Researcher: The target is a Roadblock/LAMTOR2 domain-containing protein from unclassified Theionarchaea: MDLEEVNQTLNELRESVHGVRGSFLAKKDSVITEDQCSSEYISSTLFFLVDQIRNSSKDVTSLVFQAEDRFTAFVFEDYILGVVSEGSTNVPFLGLLAGRVLREFNGHL

The starting binder is a nanobody: QLQLVESGGGLVQAGGSMRLSCAASRNERIVEAGWHRQAPGKQRELVAKILLALTHYADSVKGRFTISRDNTKNTVYLQMNSLKVEDTAVYYCAASILEGDYDYWGQGTQVTVSS

Predicted starting complex, target first:
């Protein structure tokens, strides 16, 4: 799997899920790519938080922050898929998609 | 309730092309979609599947078949080029709305490739 396929997948996520405005994929504290989303400071902070949680439980799969927009970080292994969306976006459906996508990326990045 | 309806099958000469369509009654609930086929006397086999922009193909159809998805029409397509007699089968559209195996299947459409 190459970077073009990852970019196309993020683009398709935005176009196929109502209310998604942008997303990014990061591995550890390094951003791999972004689609309509700026991620540099957030990815480092999220990986730090994930590491702290894992040292206590190893159970974290998502983090949700609600402000004017909704930010959801989906976590799998060393990957984070961060998604910016409208508050009305179907988070359970987004989570099923994100989980499947992250498992595909983990096997091939 | 999600319903899948296949169309586009029929009779075609070897070397020809055909496009199958699978219309779903609901949008934005499908996690993964795909096409399976079953030839007489054989087990049903995966032909192609699609998850967002990520595609997977059986080795026997790689380079000849293309799966695609139009979310505005809630439709999945299978473009079949360079058809061979061994592609003759009933083709089934399938979709999953949860993690795991496919939850929903269409009725099937016959594809017959004549030499």

Where do they meet?

Modeller: On a largely helical surface. Numbering runs sequentially along each chain, without an antibody scheme. In the binder's CDR1 loop, Val31 rests on target Phe93, Leu96, Leu97 and Arg100, while Glu32 pairs with that arginine. CDR2 residues 51 to 54 span a patch including target Thr9, Leu13, Val101 and Phe105. Framework Asn71 hydrogen-bonds to target Glu12, and CDR3 Glu99 pairs with target Arg103. All structures and binding changes here are computed predictions, not measurements.

Researcher: Do the binder mutations Ala53Tyr and Leu98Trp weaken binding?

Modeller: Yes, they are predicted to. Ala53 sits against target Gln8 and Thr9, while Leu98 grazes target Leu96. The larger rings may not fit, but the variant has no reliable placement to show it.

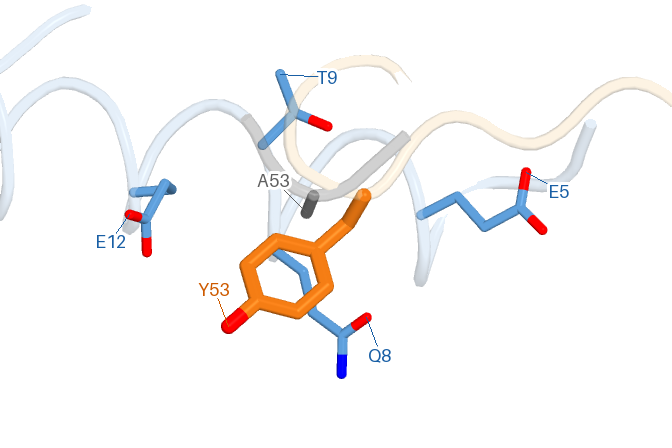
Ala53Tyr near target Glu5, Gln8, Thr9 and Glu12, with the old side chain gray, the new orange and target residues blue. These views use one predicted model apiece and draw its polar contacts as dashes; a bond that most other predictions lack is treated as absent in the text.

Researcher: Does Arg29Leu with Leu54Lys outperform the starting design?

Modeller: No, it is predicted to underperform badly. Arg29 only brushes target Phe93, whereas Leu54 nestles among target Met1, Thr9, Glu104 and Phe105. A charge may suit that partly greasy pocket poorly, though the new contacts are uncertain.

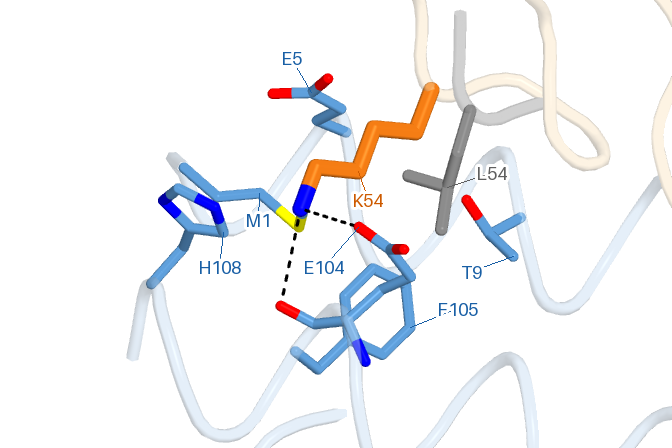
Leu54Lys among target Met1, Thr9, Glu104 and Phe105.

Researcher: Does Glu28Asp with Leu98Ser bind more tightly?

Modeller: Yes, modelled binding is tighter, and this becomes the working design. Neither acid at 28 makes a lasting contact, and Ser98, like the leucine, hardly reaches the target. The benefit may be indirect: binder Asn71 gains a hydrogen bond to target Ser16, and binder Glu99 settles against target Leu96.

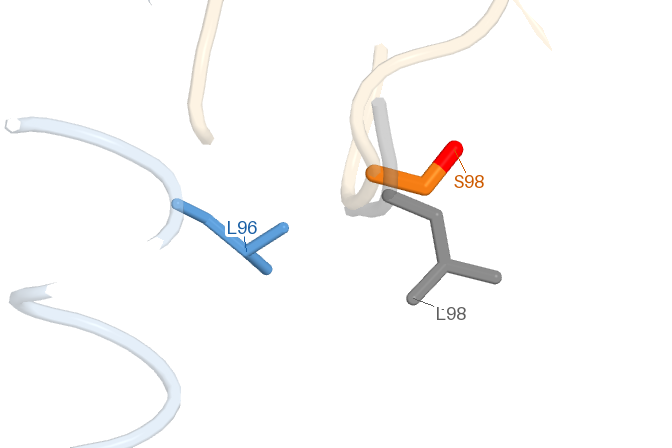
Leu98Ser beside target Leu96.

Researcher: Do Glu32Trp and Leu52His reduce binding?

Modeller: Yes, predicted binding drops sharply. Tryptophan cannot keep Glu32's salt bridge to target Arg100, and histidine brings polarity where Leu52 meets target Leu13 and Leu97. Either could be responsible, and no dependable pose emerges.

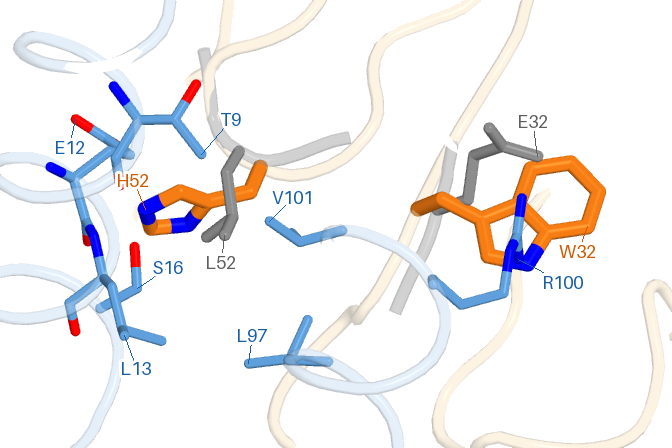
Leu52His and Glu32Trp laid onto the earlier pose, near target Leu13, Leu97 and Arg100.

Researcher: Does Arg29Thr with Leu51Gly enhance affinity?

Modeller: No, expected affinity is greatly diminished. In the working design, Arg29 lies against target Phe93 and Leu51 against target Arg100. Shortening both probably removes that packing, although the variant cannot be placed with confidence.

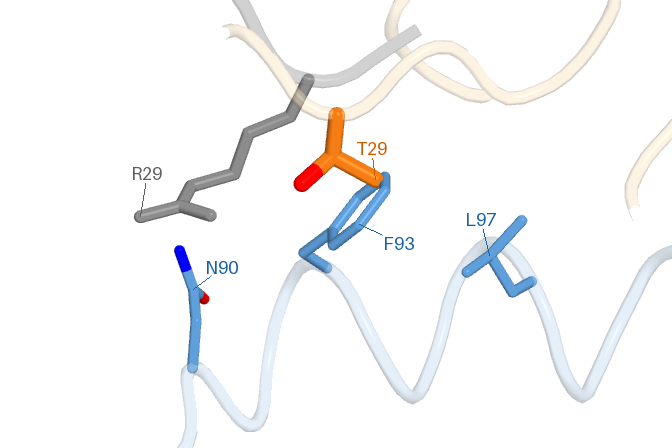
Arg29Thr laid onto the earlier pose, near target Asn90, Phe93 and Leu97.

Researcher: Do Leu54Met and Glu99Leu weaken binding?

Modeller: Yes, in the prediction they do. Met54 adds target Val101 to the leucine's contacts, and Leu99 keeps target Leu96 while reaching Arg100. However, binder Asn71 stops packing against target Ser16, and binder Lys49 approaches target Arg100, where repulsion may offset the gains.

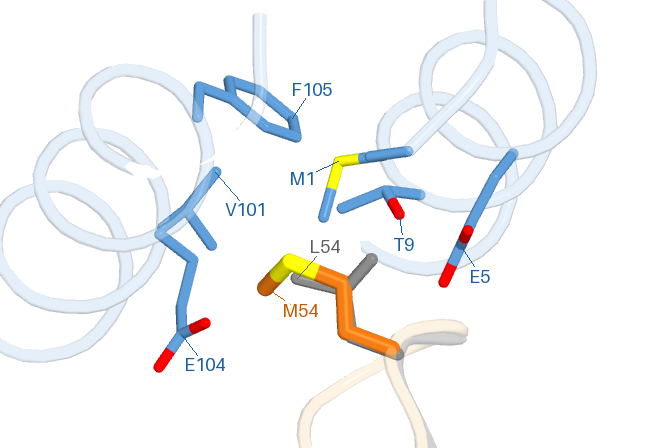
Leu54Met among target Met1, Thr9, Val101 and Phe105.

Researcher: Does Ser96Leu with Glu99Asp outperform the working design?

Modeller: It does in the prediction, and both mutations are kept. Ser96 has no stable contact, but the new leucine covers target Phe93, Leu96 and Arg100, plausibly burying hydrophobic surface. Residue 99 trades packing against target Leu96 for a hydrogen bond to target Asn90. Elsewhere, binder Lys49 pairs with target Glu104, and binder Arg29 moves from target Phe93 to Glu15 and Ser16.

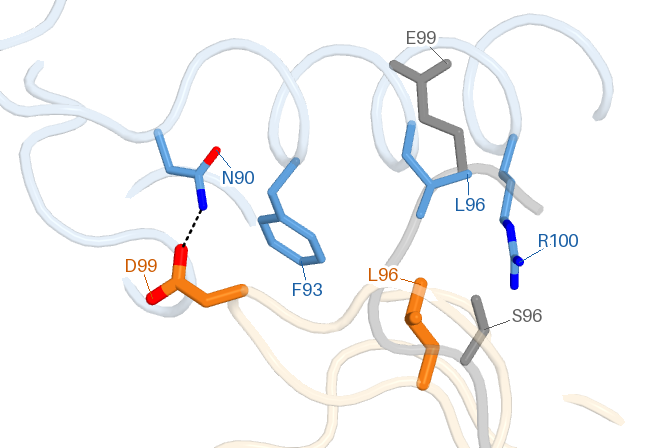
Glu99Asp and Ser96Leu near target Asn90, Phe93, Leu96 and Arg100, with the old binder laid onto the new pose.

Researcher: Does Leu96Met with Ile97Phe bind more tightly?

Modeller: No, computed binding is weaker. Met96 keeps the leucine's partners, and residue 97 still only skims target Phe93. The cost may lie nearby: binder Leu52 loses target Leu97, and binder Ser98 loses target Phe93 and its hydrogen bond to the target's Ser16 backbone.

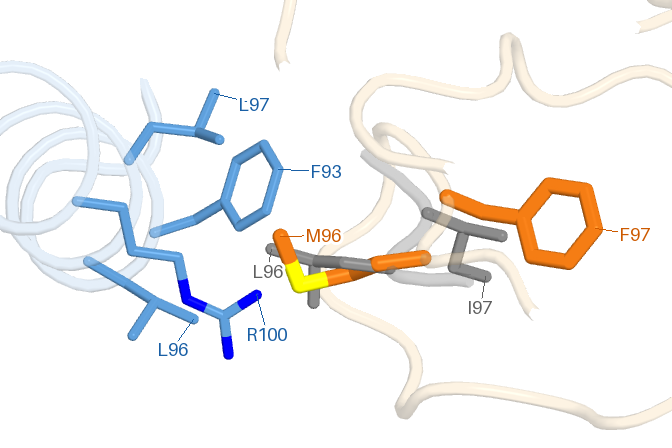
Leu96Met and Ile97Phe near target Phe93, Leu96, Leu97 and Arg100.

Researcher: Do Leu54Pro and Leu96His reduce binding?

Modeller: Yes, the predicted reduction is large. Pro54 no longer reaches target Phe105, and His96 exchanges the leucine's packing for a hydrogen bond to target Arg100. Both hydrophobic patches seem less well covered, and binder Lys49 loses its salt bridge.

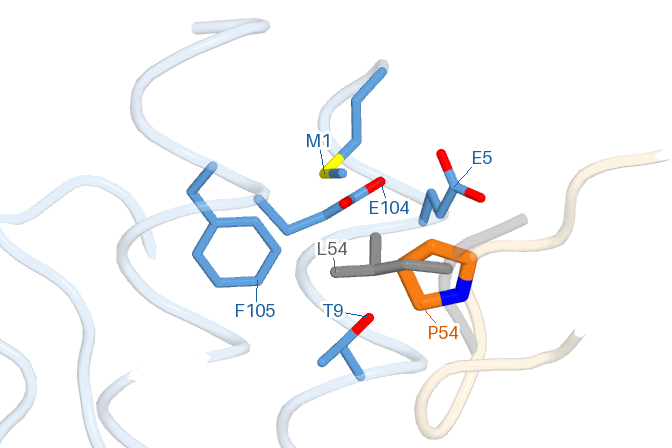
Leu54Pro among target Met1, Thr9, Glu104 and Phe105.

Researcher: Does Ile97Ser with Ser98Asn enhance affinity?

Modeller: No, modelled affinity is much lower. Residue 97 stays marginal. Asn98 keeps target Phe93 but loses the hydrogen bond to target Ser16, and binder Asp99 lets go of target Asn90. These bonds may depend on a precise loop shape.

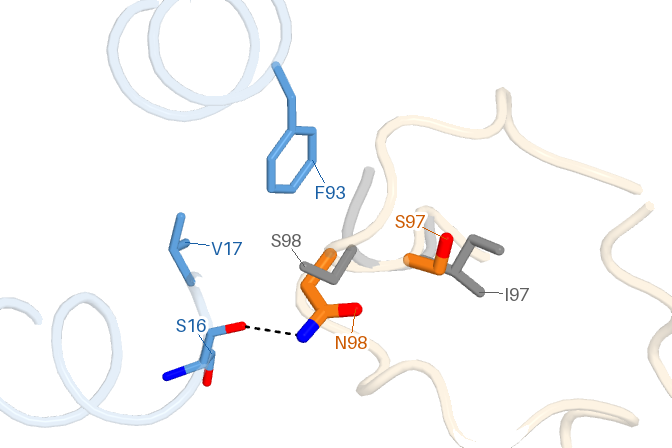
Ser98Asn and Ile97Ser near target Ser16, Val17 and Phe93.

Researcher: Do Ile97Pro and Asp99Tyr weaken binding?

Modeller: Yes, weaker binding is expected. Tyr99 gives up the hydrogen bond to target Asn90 and, like residue 97 before and after, merely brushes target Phe93. The binder's Leu96 also slips off target Leu96 and Arg100, suggesting a disturbed CDR3.

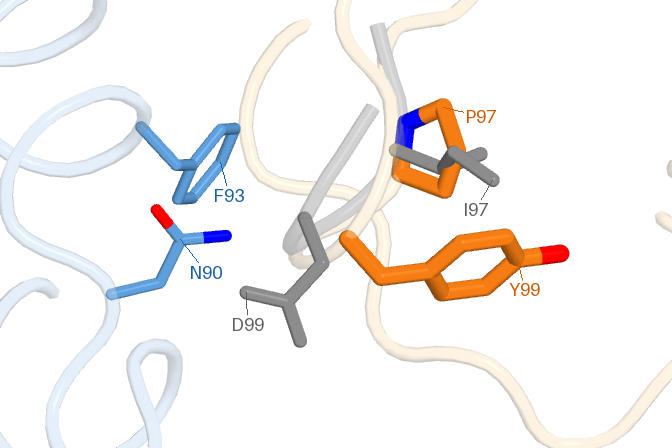
Asp99Tyr and Ile97Pro near target Asn90 and Phe93.

Researcher: Does Leu51Arg with Leu52Ile outperform the working design?

Modeller: No, it is predicted to fall far short. Leu51 lies on target Arg100 and Val101, where another arginine could be repelled. Isoleucine's different branching could spoil Leu52's fit against target Leu13 and Leu97. Without a trustworthy pose, both remain guesses.

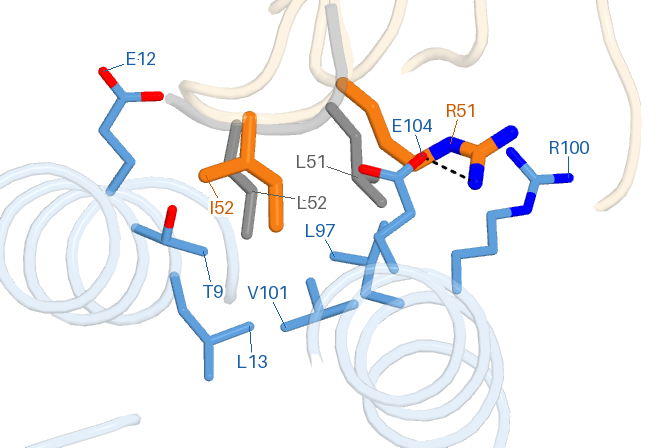
Leu52Ile and Leu51Arg near target Leu13, Leu97, Arg100 and Val101.

Researcher: Does Glu32Tyr with Leu52His bind more tightly?

Modeller: No, predicted binding is far weaker. Tyr32 touches target Arg100 but forfeits the salt bridge. His52 keeps target Thr9 and Glu12 while losing Leu13 and Leu97, as might happen when a polar ring meets a hydrophobic surface.

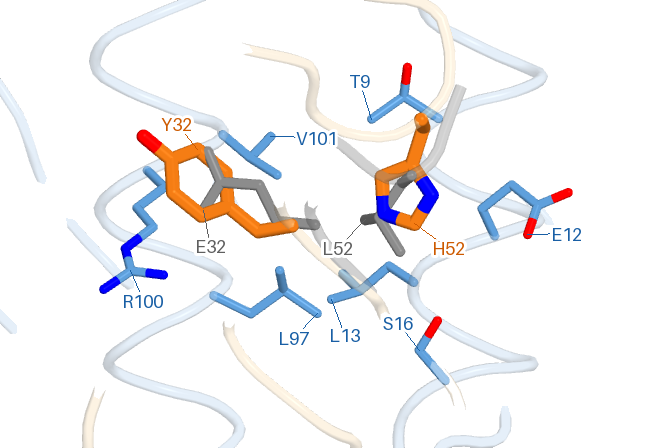
Leu52His and Glu32Tyr near target Thr9, Glu12, Leu13, Leu97 and Arg100.

Researcher: Do Glu32Asp and Leu54Met reduce binding?

Modeller: No, computed binding increases, and both join the working design. Asp32 holds the salt bridge to target Arg100 with a shorter side chain, while flexible Met54 keeps the leucine's contacts and adds target Val101. Since Leu54Met fares worse alongside Glu99Leu, the accompanying mutation or the background seems to matter.

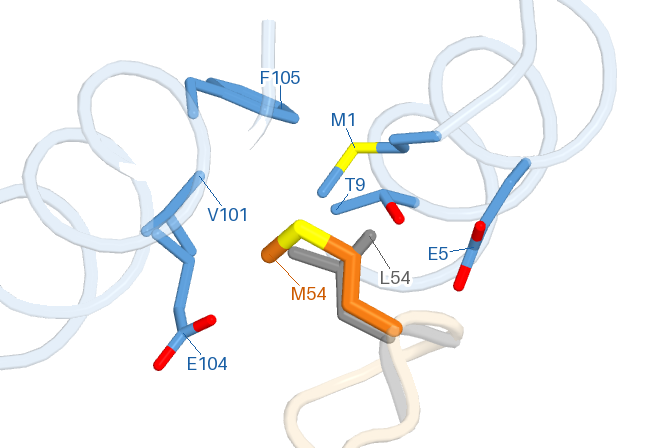
Leu54Met among target Met1, Glu5, Val101 and Phe105.

Researcher: Does Leu96Gln with Asp99Tyr enhance affinity?

Modeller: No, predicted affinity falls steeply. Polar Gln96 hydrogen-bonds to target Arg100 but abandons target Phe93 and Leu96. Tyr99 swaps the bond to target Asn90 for packing against target Pro92 and Leu96, apparently too little compensation.

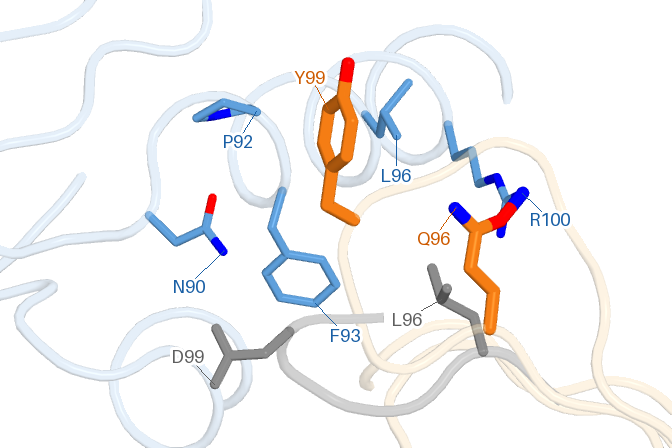
Leu96Gln and Asp99Tyr near target Asn90, Pro92, Phe93, Leu96 and Arg100.

Researcher: Do His56Leu and Asp99Ile weaken binding?

Modeller: Yes, severely in the prediction. His56 in CDR2 hydrogen-bonds to target His108, and Asp99 to target Asn90. Hydrocarbon side chains can make neither bond: Leu56 just grazes target Glu104 and His108, and Ile99 finds no lasting partner.

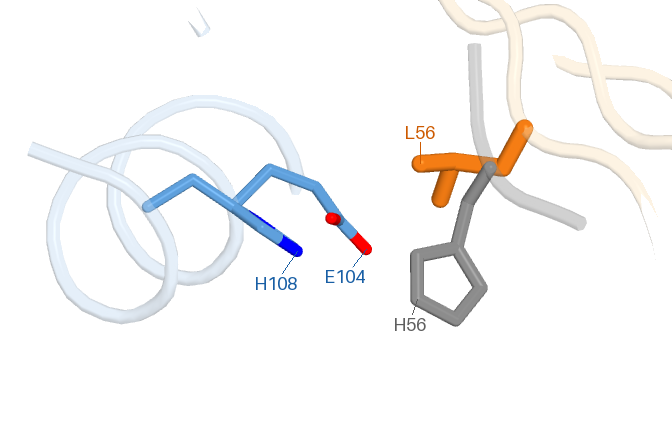
His56Leu near target Glu104 and His108.

Researcher: Does Asp32Gln with Met54Lys outperform the working design?

Modeller: No, it is expected to underperform. Gln32 reduces the salt bridge with target Arg100 to a hydrogen bond. Lys54 gains a salt bridge to target Glu5 but loses target Met1, Thr9 and Val101, so the new charge pair seems not to repay the combined losses.

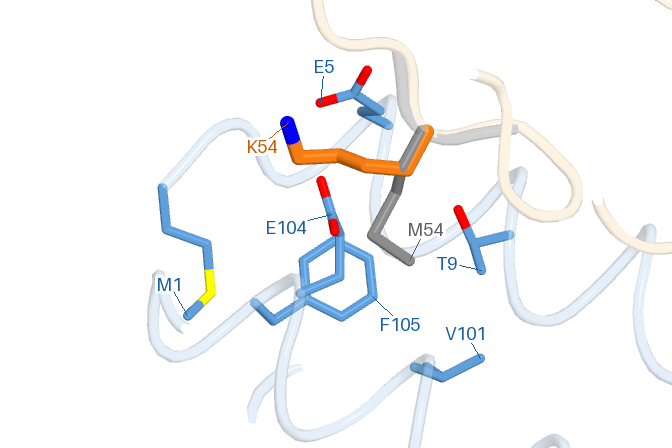
Met54Lys among target Met1, Glu5, Thr9 and Val101.

Researcher: Does Asp32Asn with Asp103Arg bind more tightly?

Modeller: No, modelled binding is much weaker. Asp32 and CDR3 Asp103 both form salt bridges with target Arg100. Asn32 scarcely reaches it and Arg103 has no stable contact, probably leaving that target charge uncompensated.

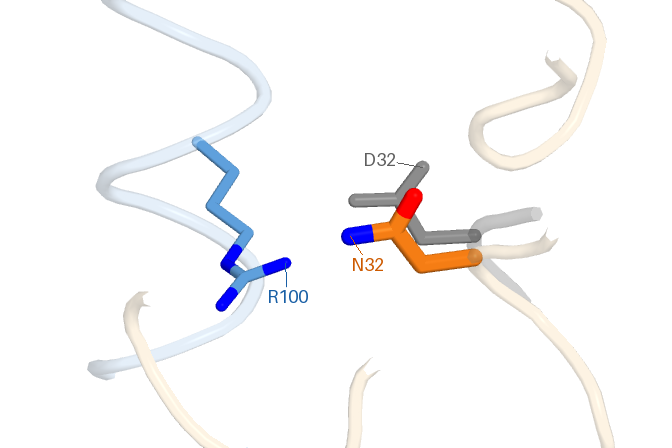
Asp32Asn beside target Arg100.

Researcher: Which design comes out best overall?

Modeller: The one carrying Glu28Asp, Glu32Asp, Leu54Met, Ser96Leu, Leu98Ser and Glu99Asp. It is predicted to bind far better than the start, with a confidently modelled interface. Its sequence is: QLQLVESGGGLVQAGGSMRLSCAASRNDRIVDAGWHRQAPGKQRELVAKILLAMTHYADSVKGRFTISRDNTKNTVYLQMNSLKVEDTAVYYCAALISDGDYDYWGQGTQVTVSS

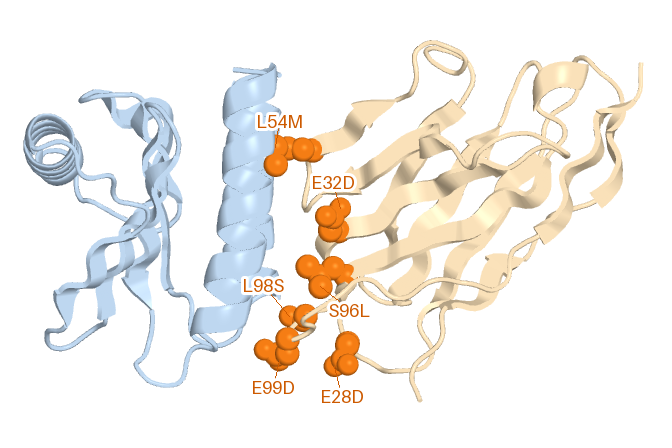
The final complex, with the target pale blue, the binder pale orange and side chains that differ from the start as orange spheres.

Researcher: What does this target want from a binder?

Modeller: The predictions favor a hydrophobic center with polar partners around it, though paired mutations leave individual roles inferred. Binder Leu51, Leu52 and Met54 cover the surface around target Leu13, Leu97, Val101 and Phe105, while binder Val31 and Leu96 cover target Phe93.

Around these, the predictions favor acids at binder 32 and 103 facing target Arg100, and Lys49 facing target Glu104. Binder His56, Ser98 and Asp99 supply hydrogen bonds to target His108, the Ser16 backbone and Asn90, respectively.

They disfavor designs that put polar or charged residues, glycine or proline in place of the hydrophobic side chains at binder 51, 52, 54 and 96. The same goes for removing the acids around target Arg100, or replacing the binder's hydrogen-bonding residues at 56 and 99 with greasy or bulky ones.